Designing an antibody Fv against a bacterial EAL domain-containing protein

The target was a bacterial EAL domain-containing protein, represented by this sequence: MKKMSVAYLKIDGMFIKDIVVDKVSYTMVKSINEIGKVMGLKTIAEFVENEKILQVLQEIGVDYAQGYHIHKPEAL

The starting Fv, numbered sequentially along each chain, was: VH: QVQLQESGPGLVAPSQSLSITCTVSGFSIDGYFFNWVRQPPGKGLEWLGMIGVFDDPSYNSALKSRLSISKDNSKSQVFLKMNSLHTDDTARYYCARKTTDGLAYWGQGTTLTVSS VL: DIVLTQSPASLSASVGETVTITCRASGNINKRLAWYQQKQGKSPQLLVYYASNLADGVPSRFSGSGSGTQYSLKINSLQPEDFGSYYCQHSGNGLSTFGGGTKLEIK

Every structure and binding effect described here was predicted by computation, not measured.

Trial 1. The first replacements were VH K98Y + D101E, in CDR-H3. VH K98 lay against target E59 and formed a salt bridge with it, while VH D101 only grazed target Q58. The variant ranked far worse than the starting design, which remained the baseline. It could not be placed reliably on the target, so its contacts were unknown. Losing the positive partner of E59 was the likeliest cause, although the two replacements were not separated.

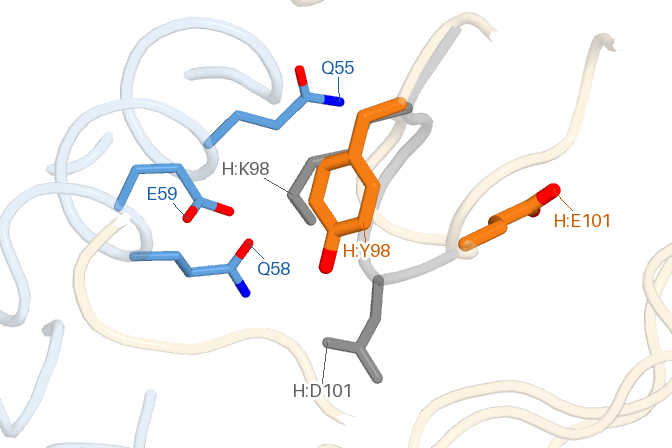
VH K98Y + D101E laid onto the earlier pose, with old side chains in gray, new ones in orange and target Q55, Q58 and E59 in blue. Here and below, any dashes link polar atoms that lie close in one sampled model; only those that persist from model to model count as bonds in the text.

Trial 2. Next came VH G31L + F33L + F54L. VH G31 brushed target V20 and K52, VH F33 rested on helical target residues Q55, V56 and E59, and VH F54 covered target V20 to K23 and Y26. This combination was predicted to bind much worse and was dropped. No dependable structure emerged. Leucine is hydrophobic but lacks phenylalanine's broad, flat face, so poorer coverage of either patch may have contributed.

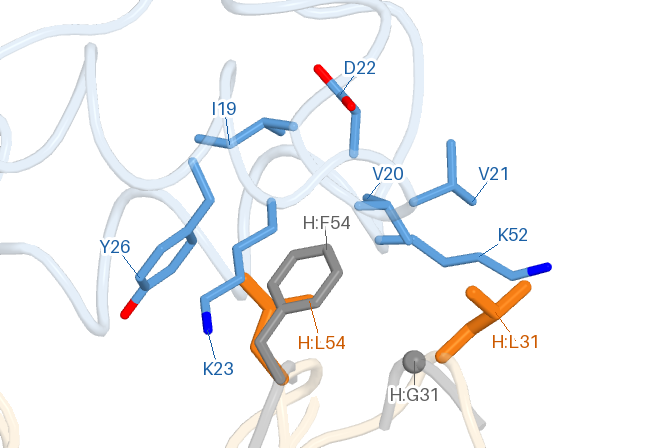
VH F54L and G31L beside target I19 to K23, Y26 and K52.

Trial 3. VH G52I + T100L enlarged two lightly engaged residues. VH G52 had no consistent target contact, and VH T100 skimmed target E51, L54, Q55 and Q58. The ranking was essentially unchanged, and the baseline stayed. VH I52 reached target Y26, while VH L100 met target E51 and hydrogen bonded through its backbone to Q55. These added contacts did not explain the flat result.

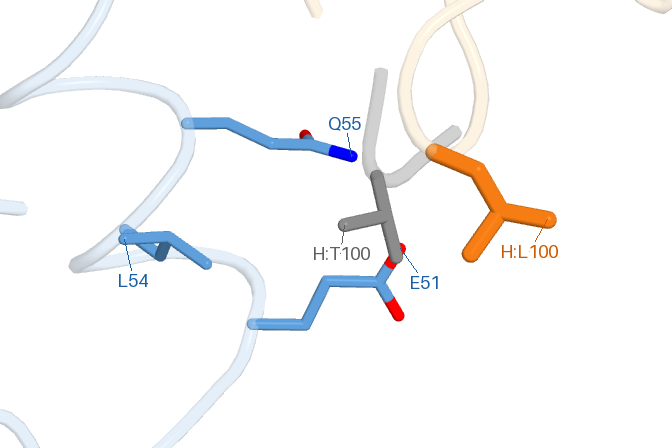
VH T100L with target E51, L54 and Q55.

Trial 4. In VH D56Y + T100G, the outgoing aspartate leaned on target Y26, hydrogen bonded to it and formed a salt bridge with target K30. The threonine had only its faint contacts around target Q55. The pair was expected to reduce affinity and was not kept. Its binding geometry was uncertain, but tyrosine cannot supply a negative charge for K30, and glycine may have loosened CDR-H3.

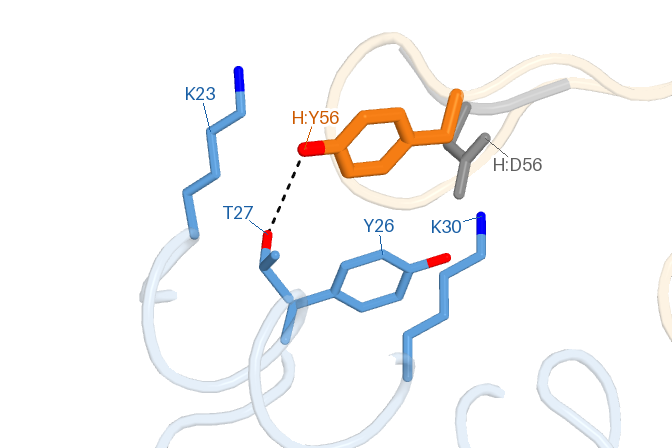
VH D56Y near target K23, Y26, T27 and K30.

Trial 5. VH P57T + T100L replaced a CDR-H2 proline with no regular target partner and the threonine at the edge of target E51, L54, Q55 and Q58. The variant ranked worse, leaving the starting design in place. The complex was too uncertain to offer an explanation from contacts.

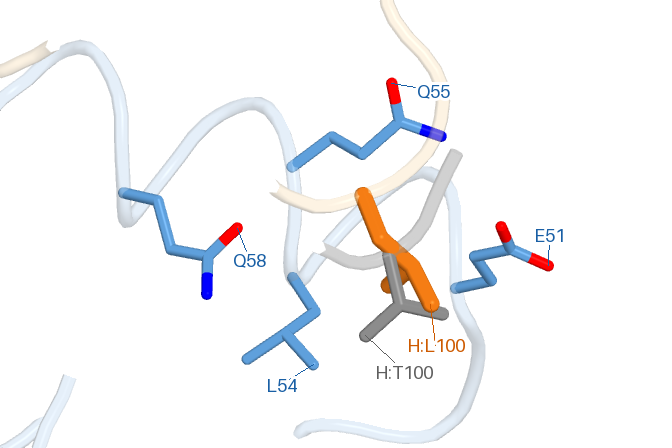
VH T100L alongside target E51, L54, Q55 and Q58.

Trial 6. The replacements were VH Y32E + T100L + D101S. VH Y32, in CDR-H1, lay against target K52, VH T100 lightly met the same helix, and VH D101 grazed target Q58. The modelled interface improved, and this became the baseline. VH E32 now formed a salt bridge with K52, VH L100 nestled against target E51, L54 and Q55, and VH S101 made no lasting contact. Elsewhere, VL Y50 reached target L76, VH M50 and VL S91 let go of target E59, and VL N93 lost its backbone hydrogen bond with Q58. Charge pairing and fuller nonpolar contact plausibly outweighed those losses. VH T100L had brought no net gain in trials 3 and 5, so it could not take the credit alone.

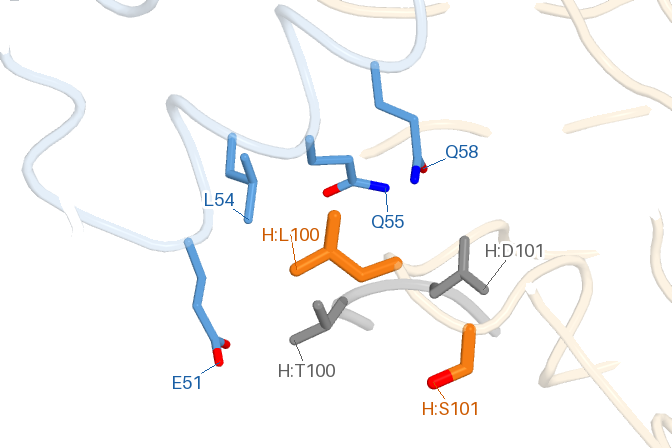
VH T100L and D101S with target E51, L54, Q55 and Q58.

Trial 7. VH T99Y + L100F put neighboring aromatic rings into CDR-H3. VH T99 had only glancing contact with target Q55 and Q58, whereas VH L100 sat against target E51, L54 and Q55. Predicted binding was far worse, and the variant was discarded. VH Y99 found no stable partner, and VH F100 retained only E51. VH M50 regained target E59, but VH K98 lost its backbone hydrogen bond to Q55 and VL Y50 left target L76. The rings probably fitted poorly beside this helix and shifted the loop.

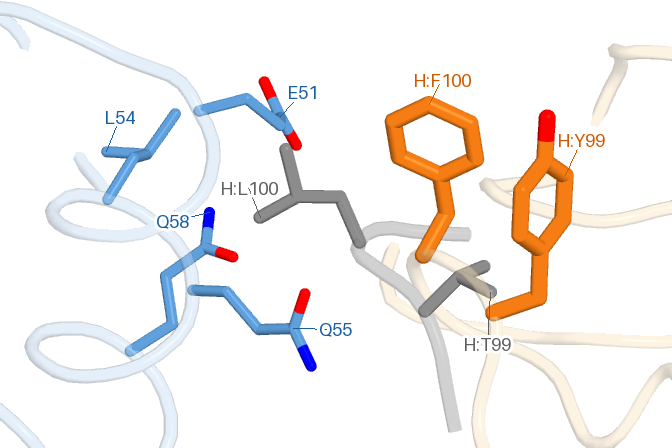
VH L100F and T99Y near target E51, L54, Q55 and Q58.

Trial 8. VH F33H + F54Y + L100H added polar groups at three nonpolar positions. On the target, VH F33 covered Q55, V56 and E59, VH F54 covered V20 to K23 and Y26, and VH L100 covered E51, L54 and Q55. The design ranked far worse, so the baseline held. New hydrogen bonds did form: VH H33 to E59, VH Y54 to the target backbone from I19 to D22, and the VH H100 backbone to E51. However, VH V53 traded target Y26 and V56 for V20, VH K98 lost its bond to Q55, and VH D56 approached the like-charged E59. Polar groups must shed water to enter an interface, and the new bonds may not have repaid that cost and the disturbed packing.

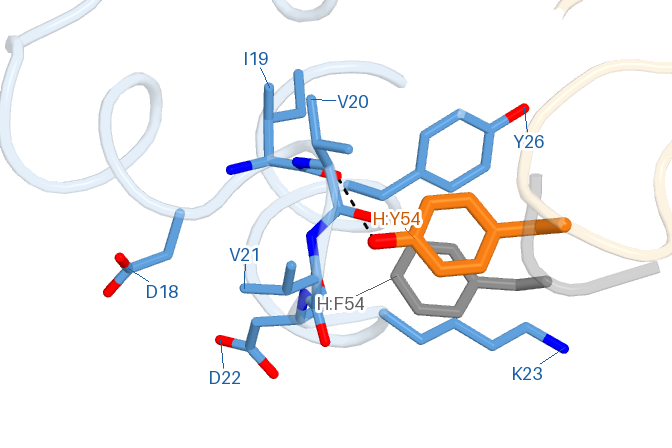
VH F54Y with target D18 to K23 and Y26.

Trial 9. VH G31K + VL G92R exchanged two glycines for long, positive side chains. VH G31 hydrogen bonded through its backbone to target K52, and VL G92, in CDR-L3, had no persistent contact. The pair was expected to enhance affinity and was carried forward. VH K31 kept the backbone bond and laid its side chain against target V20 and K52. VL R92 formed a salt bridge with target D63, although VL Y50 lost target L76. Either replacement could have helped by reaching surface that glycine could not.

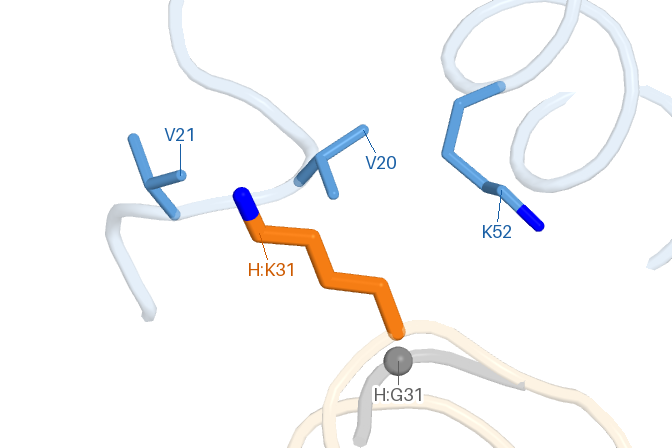
VH G31K beside target V20, V21 and K52.

Trial 10. VH D56Y + K98D + L100F followed. VH D56 engaged target Y26 and K30, VH K98 paired with target E59 and bonded through its backbone to Q55, and VH L100 contacted target E51, L54 and Q55. This variant was predicted to bind much worse and was set aside. No trustworthy placement was obtained. Removing the salt bridges to K30 and E59, while putting an acid where it could repel E59, was a plausible cause, consistent with trials 1 and 4.

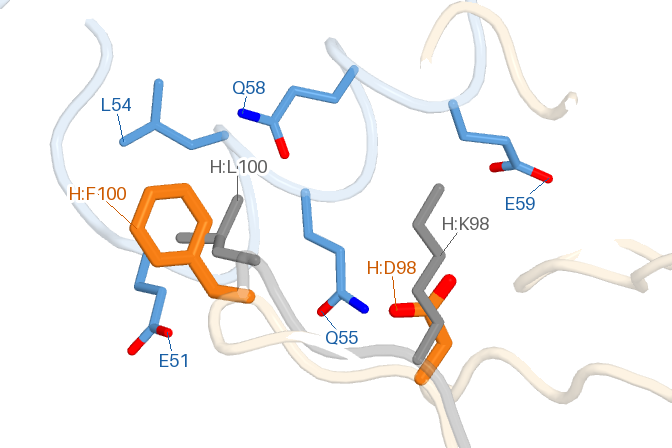
VH L100F and K98D with target E51, L54, Q55, Q58 and E59.

Trial 11. VH V53N + F54W altered CDR-H2, where the valine touched target Y26 and V56 and the phenylalanine spanned target V20 to K23 and Y26. The modelled interface deteriorated, and neither replacement was kept. VH W54 preserved the old ring's contacts and added a hydrogen bond to the target I19 backbone. VH N53 gave up its packing for a bond to the V20 backbone. Packing of VH D56 against Y26 and VH K31 against target K52 also disappeared. As in trial 8, extra hydrogen bonds seemed a poor exchange for nonpolar contact.

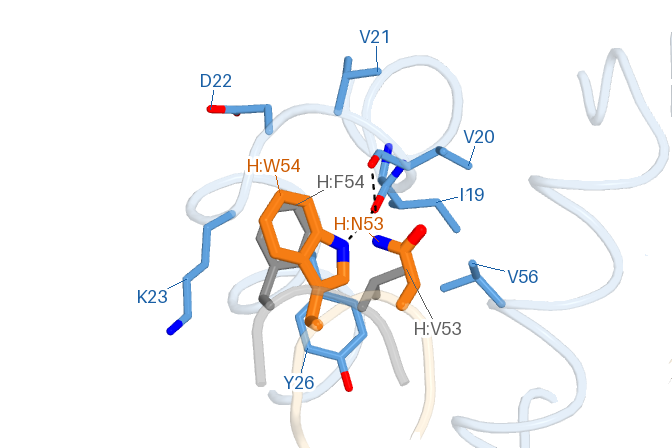
VH F54W and V53N near target I19 to K23, Y26 and V56.

Trial 12. The next set was VH K31Y + F33L + L100I. On the target, the lysine contacted V20 and K52, the phenylalanine Q55, V56 and E59, and the leucine E51, L54 and Q55. It ranked far worse than the baseline and was dropped. VH Y31 lay against target V20 and V21 but lost K52, and VH L33 no longer reached V56. VH I100 kept leucine's partners and added target Q58. The losses at VH 31 and 33 therefore looked the more likely causes.

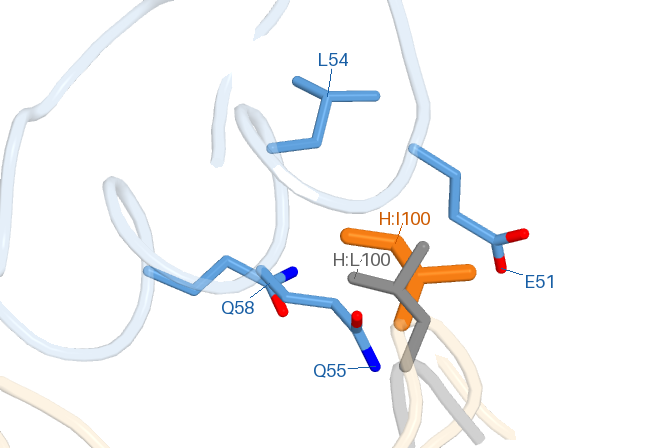
VH L100I with target E51, L54, Q55 and Q58.

Trial 13. VH P57T + VL N93H changed the proline, still without a regular target contact, and a CDR-L3 asparagine resting on target G61. The design was predicted to bind better and became the baseline. VL H93 kept G61, reached target K37 and hydrogen bonded to the target I60 backbone. Neighboring VL R92 gained packing against G61 and a hydrogen bond to the target L76 backbone. VH T57 remained unengaged, which pointed toward the histidine, though no variant isolated it.

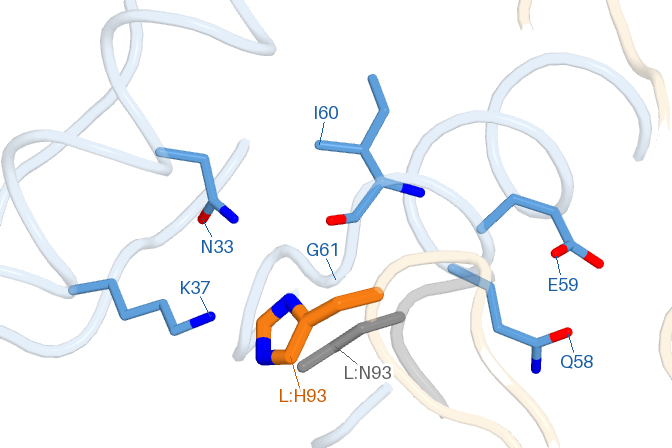
VL N93H among target N33, K37 and Q58 to G61.

Trial 14. VH F54E + D56L + T99L replaced the ring over target V20 to K23 and Y26, the aspartate holding target Y26 and K30, and a threonine grazing target Q55 and Q58. These replacements were expected to reduce affinity and were not adopted. VH E54 retained only K23 and Y26, VH L56 moved to target E59 and I60, and VH L99 hardly met Q55. VL R92 also lost target G61, and VH K98 lost its packing against E59. Reduced loop coverage and the missing K30 salt bridge probably contributed.

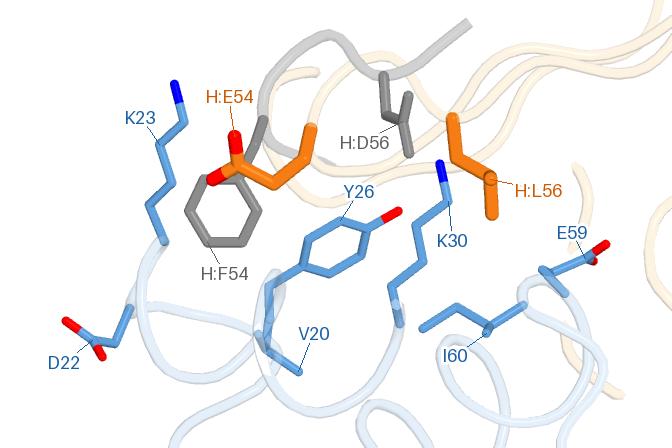
VH F54E and D56L with target V20, D22, K23, Y26, K30, E59 and I60.

Trial 15. VH F33S + VH F54W + VL Y50W changed three aromatics. VH F33 sat on target Q55, V56 and E59, VH F54 on target V20 to K23 and Y26, and VL Y50 just reached target A75. The modelled interface deteriorated sharply, so the baseline stood. VH S33 hydrogen bonded to E59 but lost the ring's packing, and VH V53 left Y26. VH W54 made the same contacts as in trial 11, while VL W50 merely brushed target Q58. A gap left by the small serine was a likely contributor.

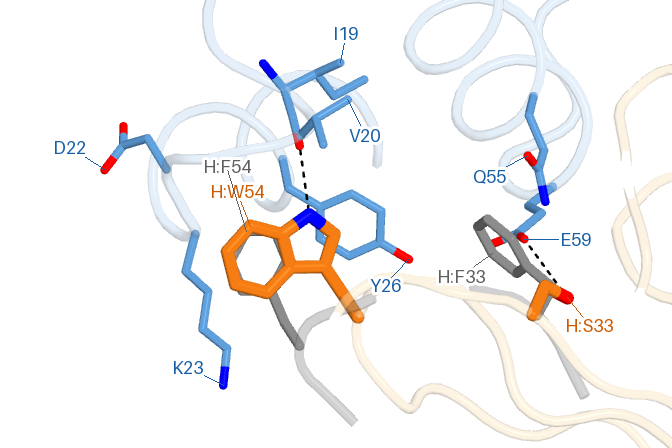
VH F54W and F33S near target I19, V20, D22, K23, Y26, Q55 and E59.

Trial 16. The replacements were VH F54I + VH L100I + VL R92F. VH F54 covered target V20 to K23 and Y26, and VH L100 met target E51, L54 and Q55. VL R92 paired with target D63 and hydrogen bonded to the backbones of G61 and L76. Predicted binding was far worse, and the variant was rejected. VH I54 kept only Y26, and VL F92 touched G61 without any of arginine's polar bonds. Since VH I100 preserved leucine's contacts, the other two replacements were the stronger suspects.

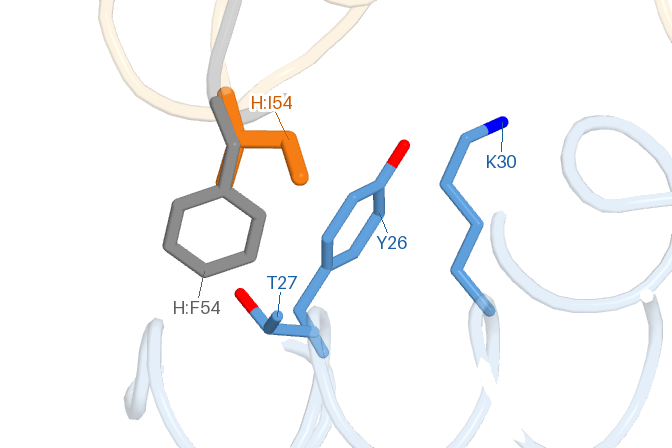
VH F54I with target Y26, T27 and K30, the old binder laid onto the new pose.

The best design came from trial 13 and ranked far better than the start, with a confidently predicted interface. It carried VH G31K + Y32E + P57T + T100L + D101S and VL G92R + N93H.

Its sequence was: VH: QVQLQESGPGLVAPSQSLSITCTVSGFSIDKEFFNWVRQPPGKGLEWLGMIGVFDDTSYNSALKSRLSISKDNSKSQVFLKMNSLHTDDTARYYCARKTLSGLAYWGQGTTLTVSS VL: DIVLTQSPASLSASVGETVTITCRASGNINKRLAWYQQKQGKSPQLLVYYASNLADGVPSRFSGSGSGTQYSLKINSLQPEDFGSYYCQHSRHGLSTFGGGTKLEIK

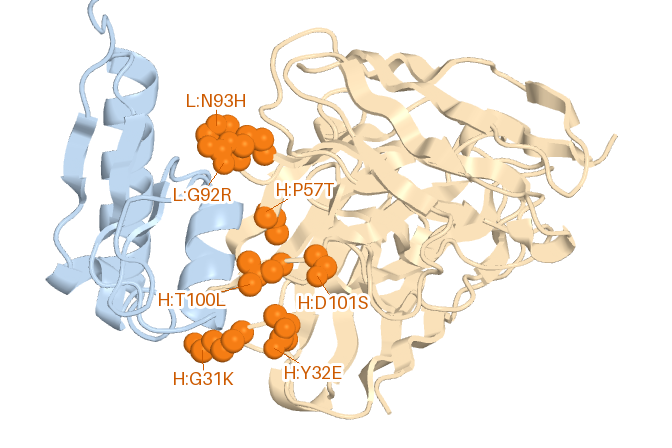
The whole final complex, with the target in pale blue, the binder in pale orange and side chains differing from the start as orange spheres.

For this target, the predictions favored close nonpolar packing combined with matched charges. The packing came from phenylalanine at VH 33 over target Q55, V56 and E59, valine at VH 53 against target Y26 and V56, phenylalanine at VH 54 across target V20 to K23 and Y26, and leucine at VH 100 beside target L54. The favored charge pairs were VH E32 with target K52, VH D56 with target K30, VH K98 with target E59, and VL R92 with target D63. Lysine at VH 31 and histidine at VL 93 added packing and hydrogen bonds to the target backbone, while VL G94 held the backbone of target E59.

The predictions disfavored variants that removed those salt bridges, replaced either phenylalanine even with another aromatic, put a ring at VH 100, or traded packing for extra hydrogen bonds. Because every trial combined replacements, these preferences for individual positions remained inferences.